# Fitting a minibinder to a bacterial dehydratase

An exposed strand edge offers backbone hydrogen bonds, but a binder that takes them must also suit the side chains around them. On 3-hydroxymyristoyl/3-hydroxydecanoyl-(acyl carrier protein) dehydratase from Sinobacterium, such an edge lies beside helices, and greasy side chains mingle with charges of both signs. A partner has to cover the grease without stranding the charges.

The target sequence: MINQLPTVISCDEVDGGVVLALAIDMDIPCVQGHFPDISVVPGVAQVDWVMQLARRQLALQGRFAGMDAIKFQQLLRPGMHCQLTLEWLEAKRQLRFRYVDGDAVFSSGRIHLAAS

The starting 75-residue minibinder: MPDPELKIFYKDGKLYVKVKVDDQEGEKELIYNEAVNAYVASFKFKDEKGKPILVIVTFAEKEDGRLLLDVQVIR

This is the structural model for those sequences.
């Protein structure tokens, strides 16, 4: 259903992860359906993008084993630029993500992957 | 400022979701719903005036490893 990624402007490797600069296209398809005439990136798209980008950029494998601390704090909108910070903690098998722009945090969370 | 916070976890081979909204929280099993091809749970909370807030969580893990998590808040 929702599978179109935002434009990835850059991807910088950091200790334990990556920082992706993203541009959210003005007409990105994910804004359809469940939101009454509000032009926002829904949470479902944000989590979907995290998994697609993390598996590609960090070569993560494993099936979903849980998630926690999933928070949607501020609205992410088409036309915005933001950074997606992805960090993989191998000992915990935990992916941490944050969508940010400077001091603004749009969403964050922790996703757990089981071995095979 | 009050944002929903979510946790999704397995317990005894079943999938559960915990939702926290301000000082309210609920925990329910996510039940597979064939109409939307996903696991669903709903919660009824109250706003500051005592009016109902309905929270609907829809979750699916796709075969390609994608996660679909939708949270609807209906006031």
């Amino acid at each position: 259903m929702i599978n179109q990624l935002p434009t990835v402007i850059s991807c910088d490797e950091v200790d334990g992860g990556v920082v992706l600069a993203l541009a959210i296209d003005m007409d990105i398809p994910c804004v359809q359906g469940h939101f009454p005439d509000i032009s926002v990136v829904p949470g479902v798209a944000q989590v979907d993008w995290v998994m697609q980008l993390a598996r590609r950029q960090l070569a993560l494998q494993g099936r979903f084993a849980g998630m926690d601390a999933i928070k949607f704090q501020q609205l992410l909108r088409p036309g915005m630029h933001c950074q997606l910070t992805l960090e993989w903690l191998e000992a915990k098998r935990q992916l941490r993500f944050r969508y940010v722009d400077g001091d603004a945090v749009f969403s964050s969370g922790r996703i757990h992957l089981a071995a095979s | 400022m009050p944002d929903p916070e979510l946790k999704i976890f397995y317990k005894d081979g079943k999938l559960y979701v915990k939702v926290k909204v301000d000082d309210q929280e609920g925990e329910k099993e996510l039940i597979y719903n064939e109409a939307v091809n996903a696991y669903v749970a709903s919660f009824k909370f109250k706003d500051e005036k005592g009016k109902p807030i309905l929270v609907i969580v829809t979750f699916a893990e796709k075969e390609d490893g994608r996660l679909l998590l939708d949270v609807q808040v209906i006031r």

Every structure and outcome here comes from prediction, and none has been measured. Each trial makes one or more swaps in the baseline, the best design so far, and is judged against it.

## F59M

The binder's F59, on strand 6, rests against the target's F64 and M67. How does methionine look in its place? Poor: predicted binding deteriorates sharply, and no reliable pose emerges. Methionine is greasy too, so the patch may need the breadth and stiffness of a ring.

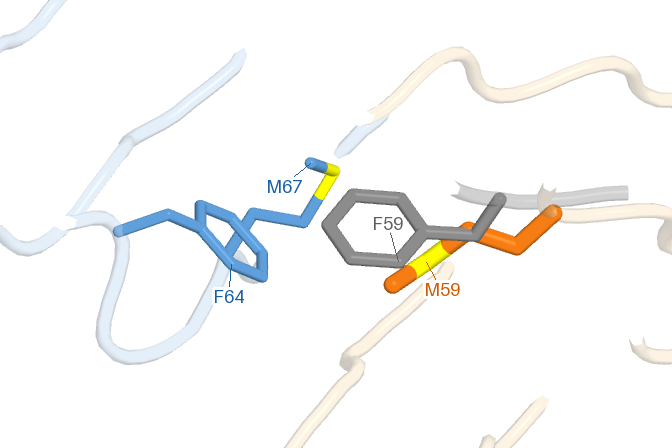
F59M beside target F64 and M67, with the old side chain gray, the new one orange and target residues blue. Here and below, any dashes link polar atoms that lie close in one sampled model; some don't hold up in repeat predictions, and the text doesn't count them.

## D3E+L15R

The binder's loop residue D3 touches target F72 and Q73, while its L15, on strand 2, grazes target F64. Does D3E+L15R make it stickier? No, it is predicted to be less sticky.

E3 keeps only Q73, and R15 finds no lasting partner. Despite some new packing along strand 7, binder E61 and G65 lose their hydrogen bonds, and F59 slips off target M67. Either swap could be responsible.

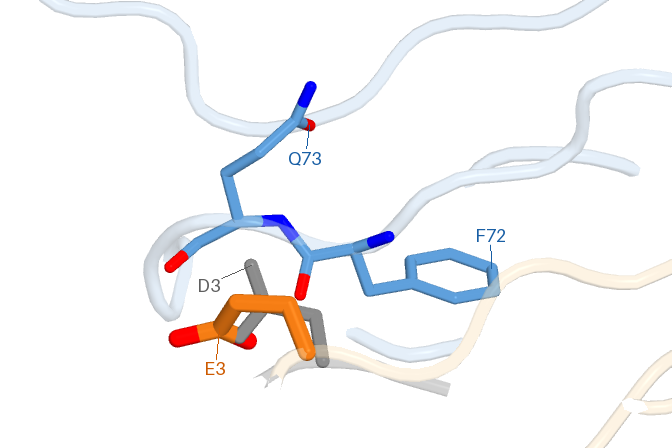
D3E with target F72 and Q73.

## R66Q

On strand 7, the binder's R66 forms a salt bridge with target D48 and leans on target Q52. Does glutamine loosen the hold? Yes, the predicted hold is greatly reduced, with no convincing pose. Glutamine can hydrogen-bond, but it is shorter and neutral, which suggests that charge or reach matters here.

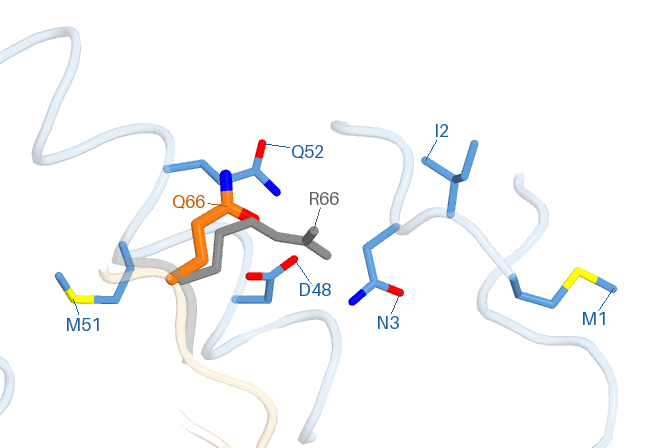
R66Q near target M1, I2, N3, D48 and Q52.

## Y10R

The binder's Y10, on strand 1, covers target F64 and A65. Is arginine likely to hurt the interaction? Yes, it is expected to. R10 makes no stable contact, probably because a flexible, charged side chain is a poor cover for nonpolar surface.

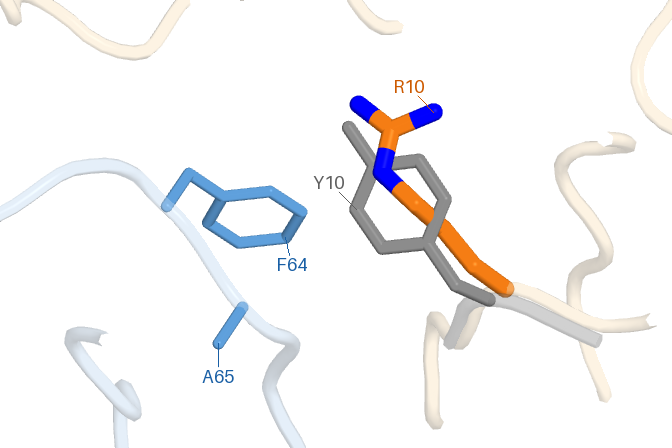
Y10R beside target F64 and A65.

## L67E

The binder's L67, on strand 7, nestles among target M51, F64 and I111. What is the outlook for glutamate? Very poor: modelled binding falls steeply, and the binder cannot be placed with confidence. A carboxylate here would presumably give up its water and get no polar partner in return.

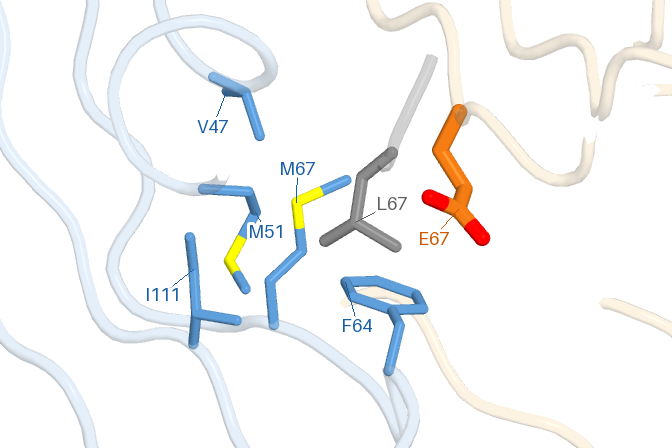
L67E among target V47, M51, F64, M67 and I111.

## R66D

Does the binder stick better if R66, the partner of target D48 and Q52, becomes aspartate? No, it is predicted to be far less sticky, with no dependable pose. An acid facing D48 could be repelled, but neutral glutamine also fares badly, so losing the arginine may be explanation enough.

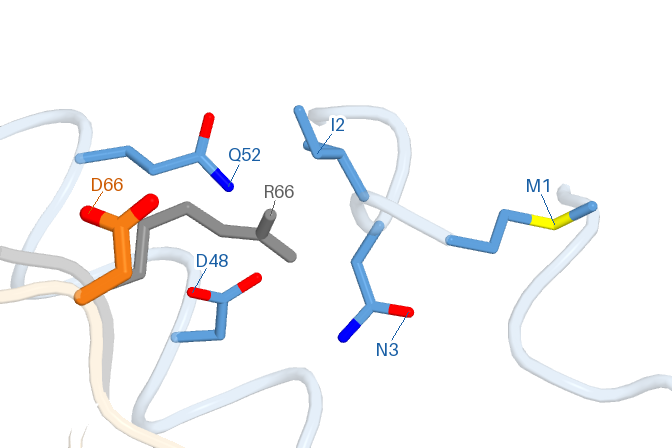
R66D near target M1, I2, N3, D48 and Q52.

## Q72E

The binder's Q72 sits on strand 7 without a regular target partner. Does glutamate weaken the grip? No, the predicted grip is essentially unaffected. E72 is just as unengaged, which may be why the charge is tolerated. Binder L6 picks up contact with target I70, but the baseline stands.

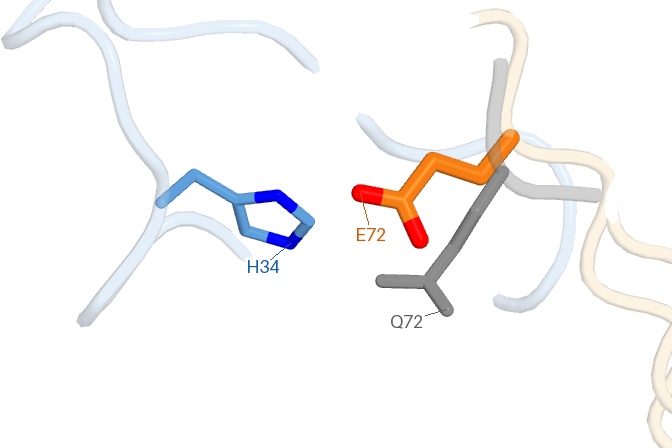
Q72E with target H34.

## F59N

Would asparagine harm the interaction where the binder's F59 meets target F64 and M67? Yes, the computed damage is large, and no clear pose remains. A small polar amide offers neither the ring's area nor its greasiness.

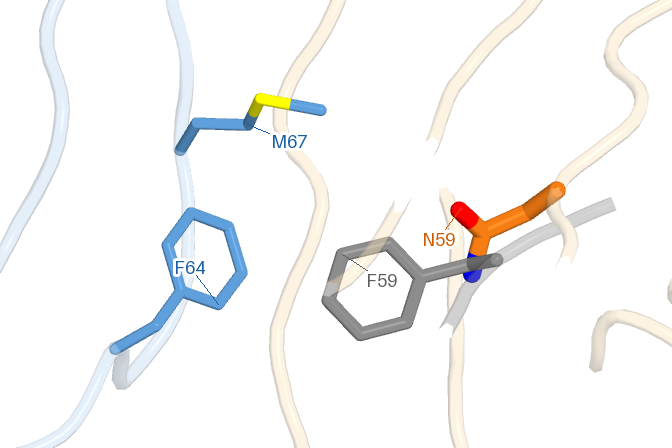
F59N beside target F64 and M67.

## L15K+D70E

The binder's L15 only brushes target F64, and its D70, on strand 7, only brushes target H34 and V44. How does L15K+D70E look? Poor: predicted binding deteriorates.

The longer E70 reaches target F35 and V44, while K15 has no consistent contact. Binder E61 and G65 lose their hydrogen bonds, just as with D3E+L15R. A positive charge replacing L15 is the common suspect, though neither trial isolates it.

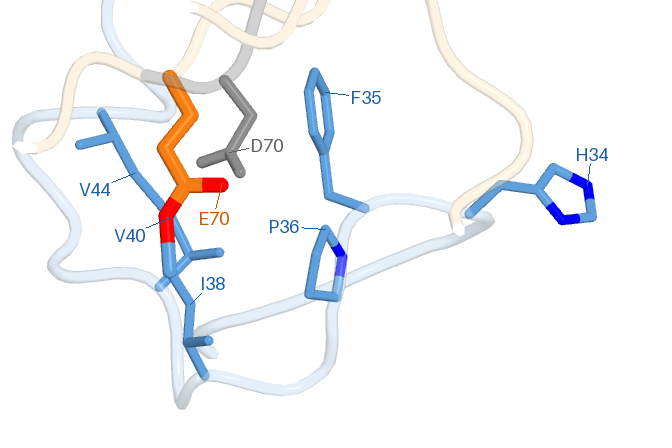
D70E near target H34, F35, P36 and V44.

## I8W+Y10A

On binder strand 1, I8 packs against target F64 and M67 and pairs backbones with M67, while Y10 covers target F64 and A65. Does I8W+Y10A add stickiness? No, predicted stickiness drops heavily, and the pose becomes uncertain. Tryptophan may crowd the strand pairing, and alanine may leave the patch bare, but their effects cannot be separated.

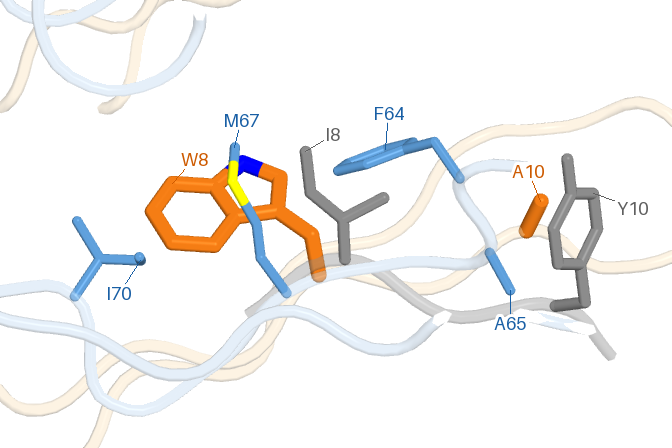
I8W+Y10A with target F64, A65, M67 and I70.

## F59L+R66H

The binder's F59 contacts target F64 and M67, and its R66 contacts target D48 and Q52. Does F59L+R66H reduce the hold? Yes, drastically in the prediction, which settles on no trustworthy pose. Leucine removes the ring, and histidine is short and mostly neutral, so either could be at fault.

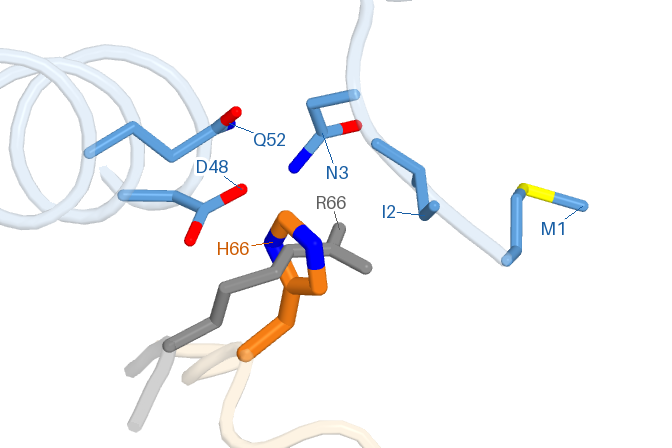
R66H near target M1, I2, N3, D48 and Q52.

## F59L

Is leucine alone likely to hurt where binder F59 lies on target F64 and M67? Yes, the expected loss is severe, again without a credible pose. This swap suffices to explain the previous result, leaving histidine's effect unknown. Together with methionine and asparagine, it suggests that phenylalanine's shape matters beyond simple greasiness.

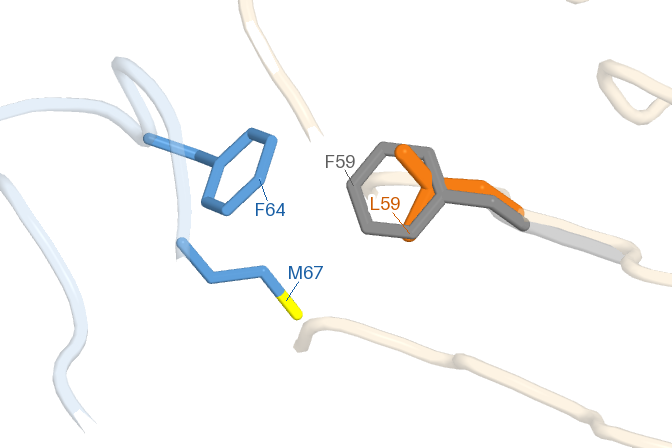
F59L beside target F64 and M67.

## E61F+G65Q

The binder's E61, on strand 6, forms a salt bridge with target R63, touches target F64 and hydrogen-bonds to its backbone. The backbone of binder G65, on strand 7, bonds to target R55. How does E61F+G65Q look? Unremarkable, with predicted binding about unchanged.

F61 has no persistent contact, but Q65 hydrogen-bonds to R55 and packs against both arginines. Binder L69 and V71 also meet target F72. The gains may offset the losses, and the baseline stays.

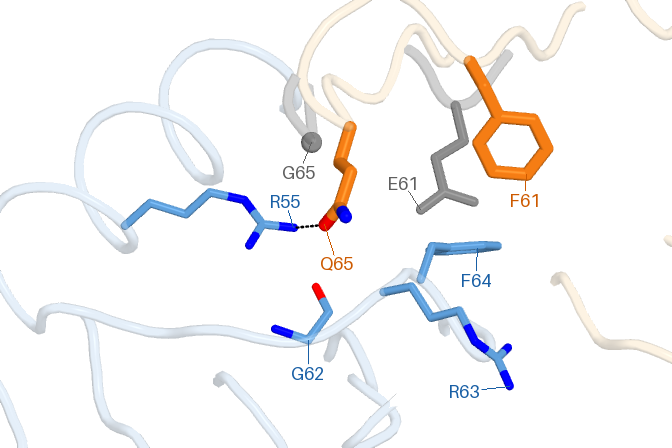
E61F+G65Q with target R55, G62, R63 and F64.

## F59W+L69Q

Binder F59 sits on target F64 and M67, while binder L69, on strand 7, pairs backbones with target V44. Does F59W+L69Q make a stickier design? No, the prediction is much less sticky and gives no secure pose. Tryptophan may be too bulky, or glutamine too polar for its surroundings.

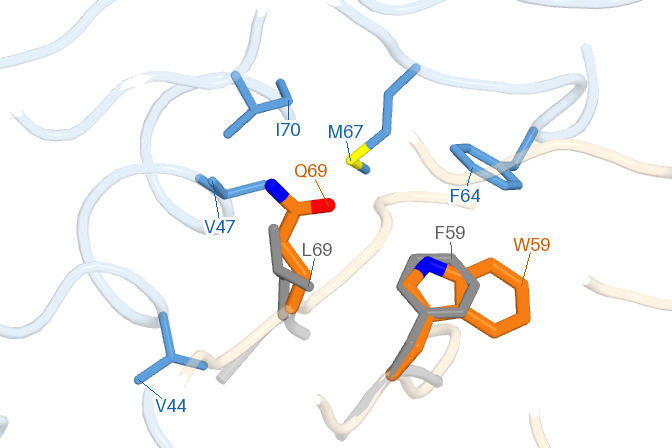
F59W+L69Q laid onto the baseline's pose, with target V44, V47, F64, M67 and I70.

## F59W+L67Y

Binder F59 and L67 share target F64, with F59 also touching target M67, and L67 target M51 and I111. Does F59W+L67Y loosen the hold? Yes, the modelled hold is far weaker, with no reliable placement. Enlarging both residues plausibly overfills the space. Tryptophan is never tried alone, so its share is uncertain.

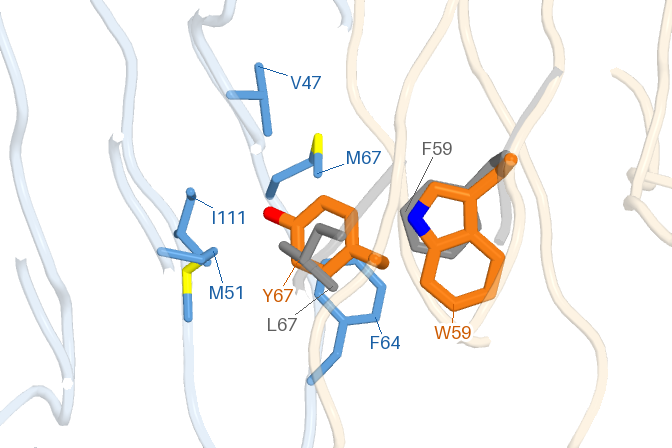
F59W+L67Y laid onto the baseline's pose, with target V47, M51, F64, M67 and I111.

## E5K

The binder's E5, on strand 1, lies against target A69 and K71. Is lysine likely to hurt? Yes, the predicted interaction suffers. K5 touches the same residues, so the likely cause is the positive charge now sitting beside K71.

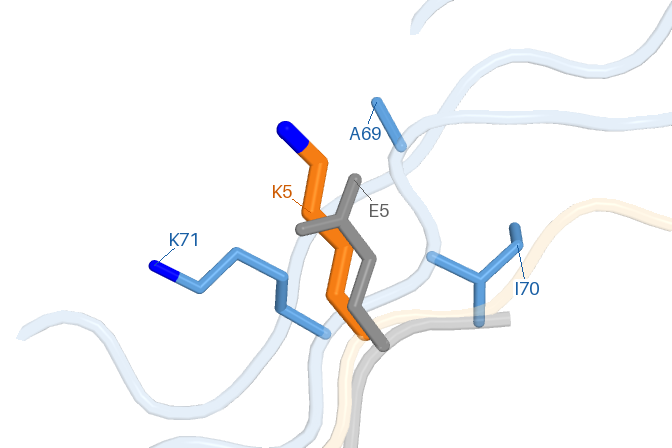
E5K with target A69, I70 and K71.

## L6M

The binder's L6, on strand 1, pairs backbones with target A69 and I70. How does methionine look here? Poor: computed binding declines. M6 keeps the pairing and adds packing against I70, so the contacts do not explain the loss.

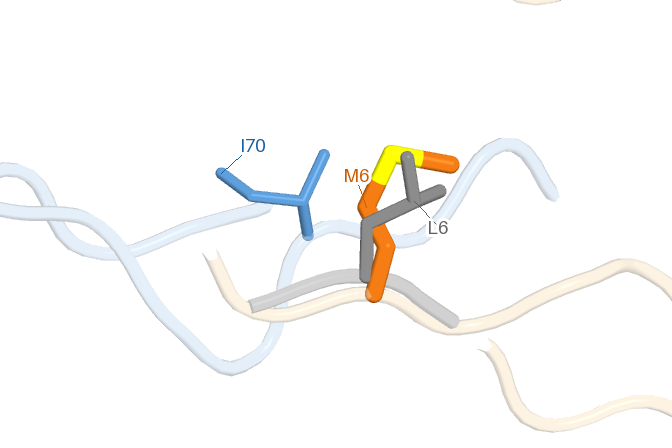
L6M beside target I70.

## D3S

The binder's D3 rests on target F72 and Q73 from its loop. Does serine make the binder stickier? Yes, it is predicted to be stickier, and D3S joins the baseline.

S3 trades that packing for a hydrogen bond to the backbone of F72. A small, neutral hydroxyl can donate or accept a hydrogen bond, and probably approaches the backbone more easily than aspartate or the glutamate tried earlier.

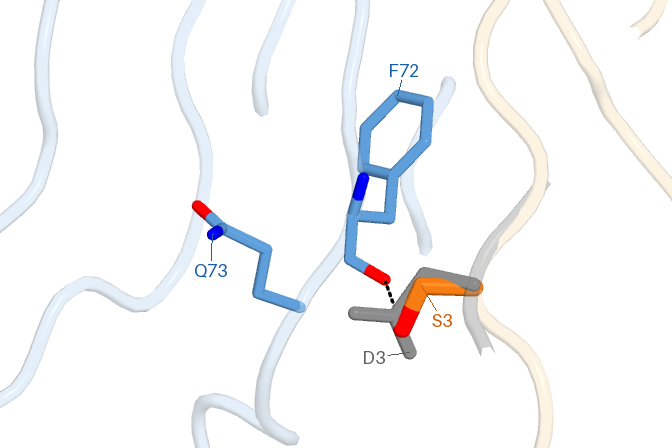
D3S with target F72 and Q73.

## Q72L+R75Q

Neither the binder's Q72, on strand 7, nor its terminal R75 has a steady partner on the target. Does Q72L+R75Q reduce the hold of the new baseline? No, the predicted hold becomes firmer, and both swaps are kept.

L72 and Q75 also stay clear of the target, so direct contacts offer no explanation. An effect on the binder's own fold or charge is possible, and neither swap can be credited alone.

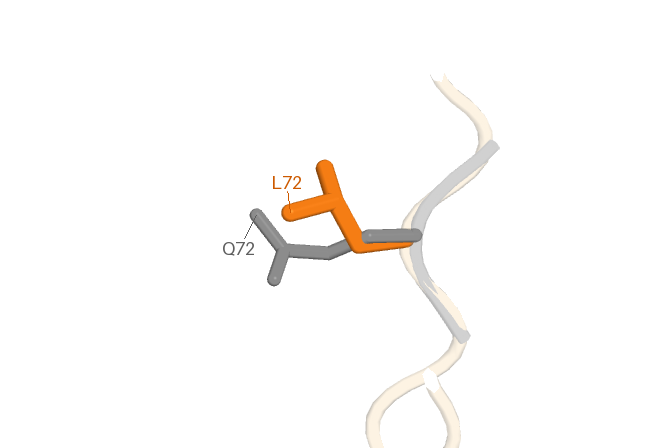
Q72L, with no target residue close enough to be drawn.

## What this target wants

The best design carries D3S+Q72L+R75Q: MPSPELKIFYKDGKLYVKVKVDDQEGEKELIYNEAVNAYVASFKFKDEKGKPILVIVTFAEKEDGRLLLDVLVIQ

Its predicted binding is far better than that of the start, and its interface is modelled with confidence.

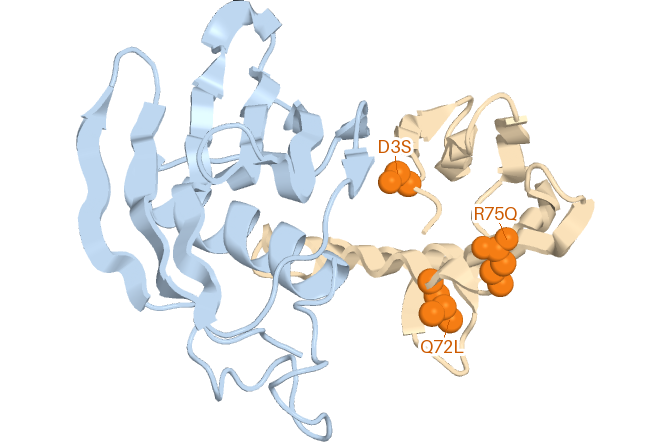
The final complex, with the target pale blue, the binder pale orange and side chains that differ from the start as orange spheres.

The predictions favor a binder that pairs its backbone with the target's, through L6 and I8 along the strand edge and L69 at target V44. Around target F64, they favor a close-fitting hydrophobic cluster: phenylalanine at binder position 59, leucine at 67, isoleucine at 8 and tyrosine at 10. Evidence is strongest for F59, while I8 is only tested in a pair.

Among the polar contacts, they favor arginine at binder position 66, which in the final model bridges to target D48 and also reaches target M1, I2 and Q52. Glutamate at 5 suits target K71, and serine at 3 suits the backbone of target F72. The binder's E61 salt bridge appears replaceable, at least alongside G65Q.

The predictions argue against replacing F59 or R66, putting charge into the hydrophobic cluster, placing lysine at binder position 5 and, less certainly, putting a positive residue at 15. They also caution against judging a swap by its contacts alone: L6M adds packing and fares worse, while Q72L+R75Q fares better with neither residue settling on the target.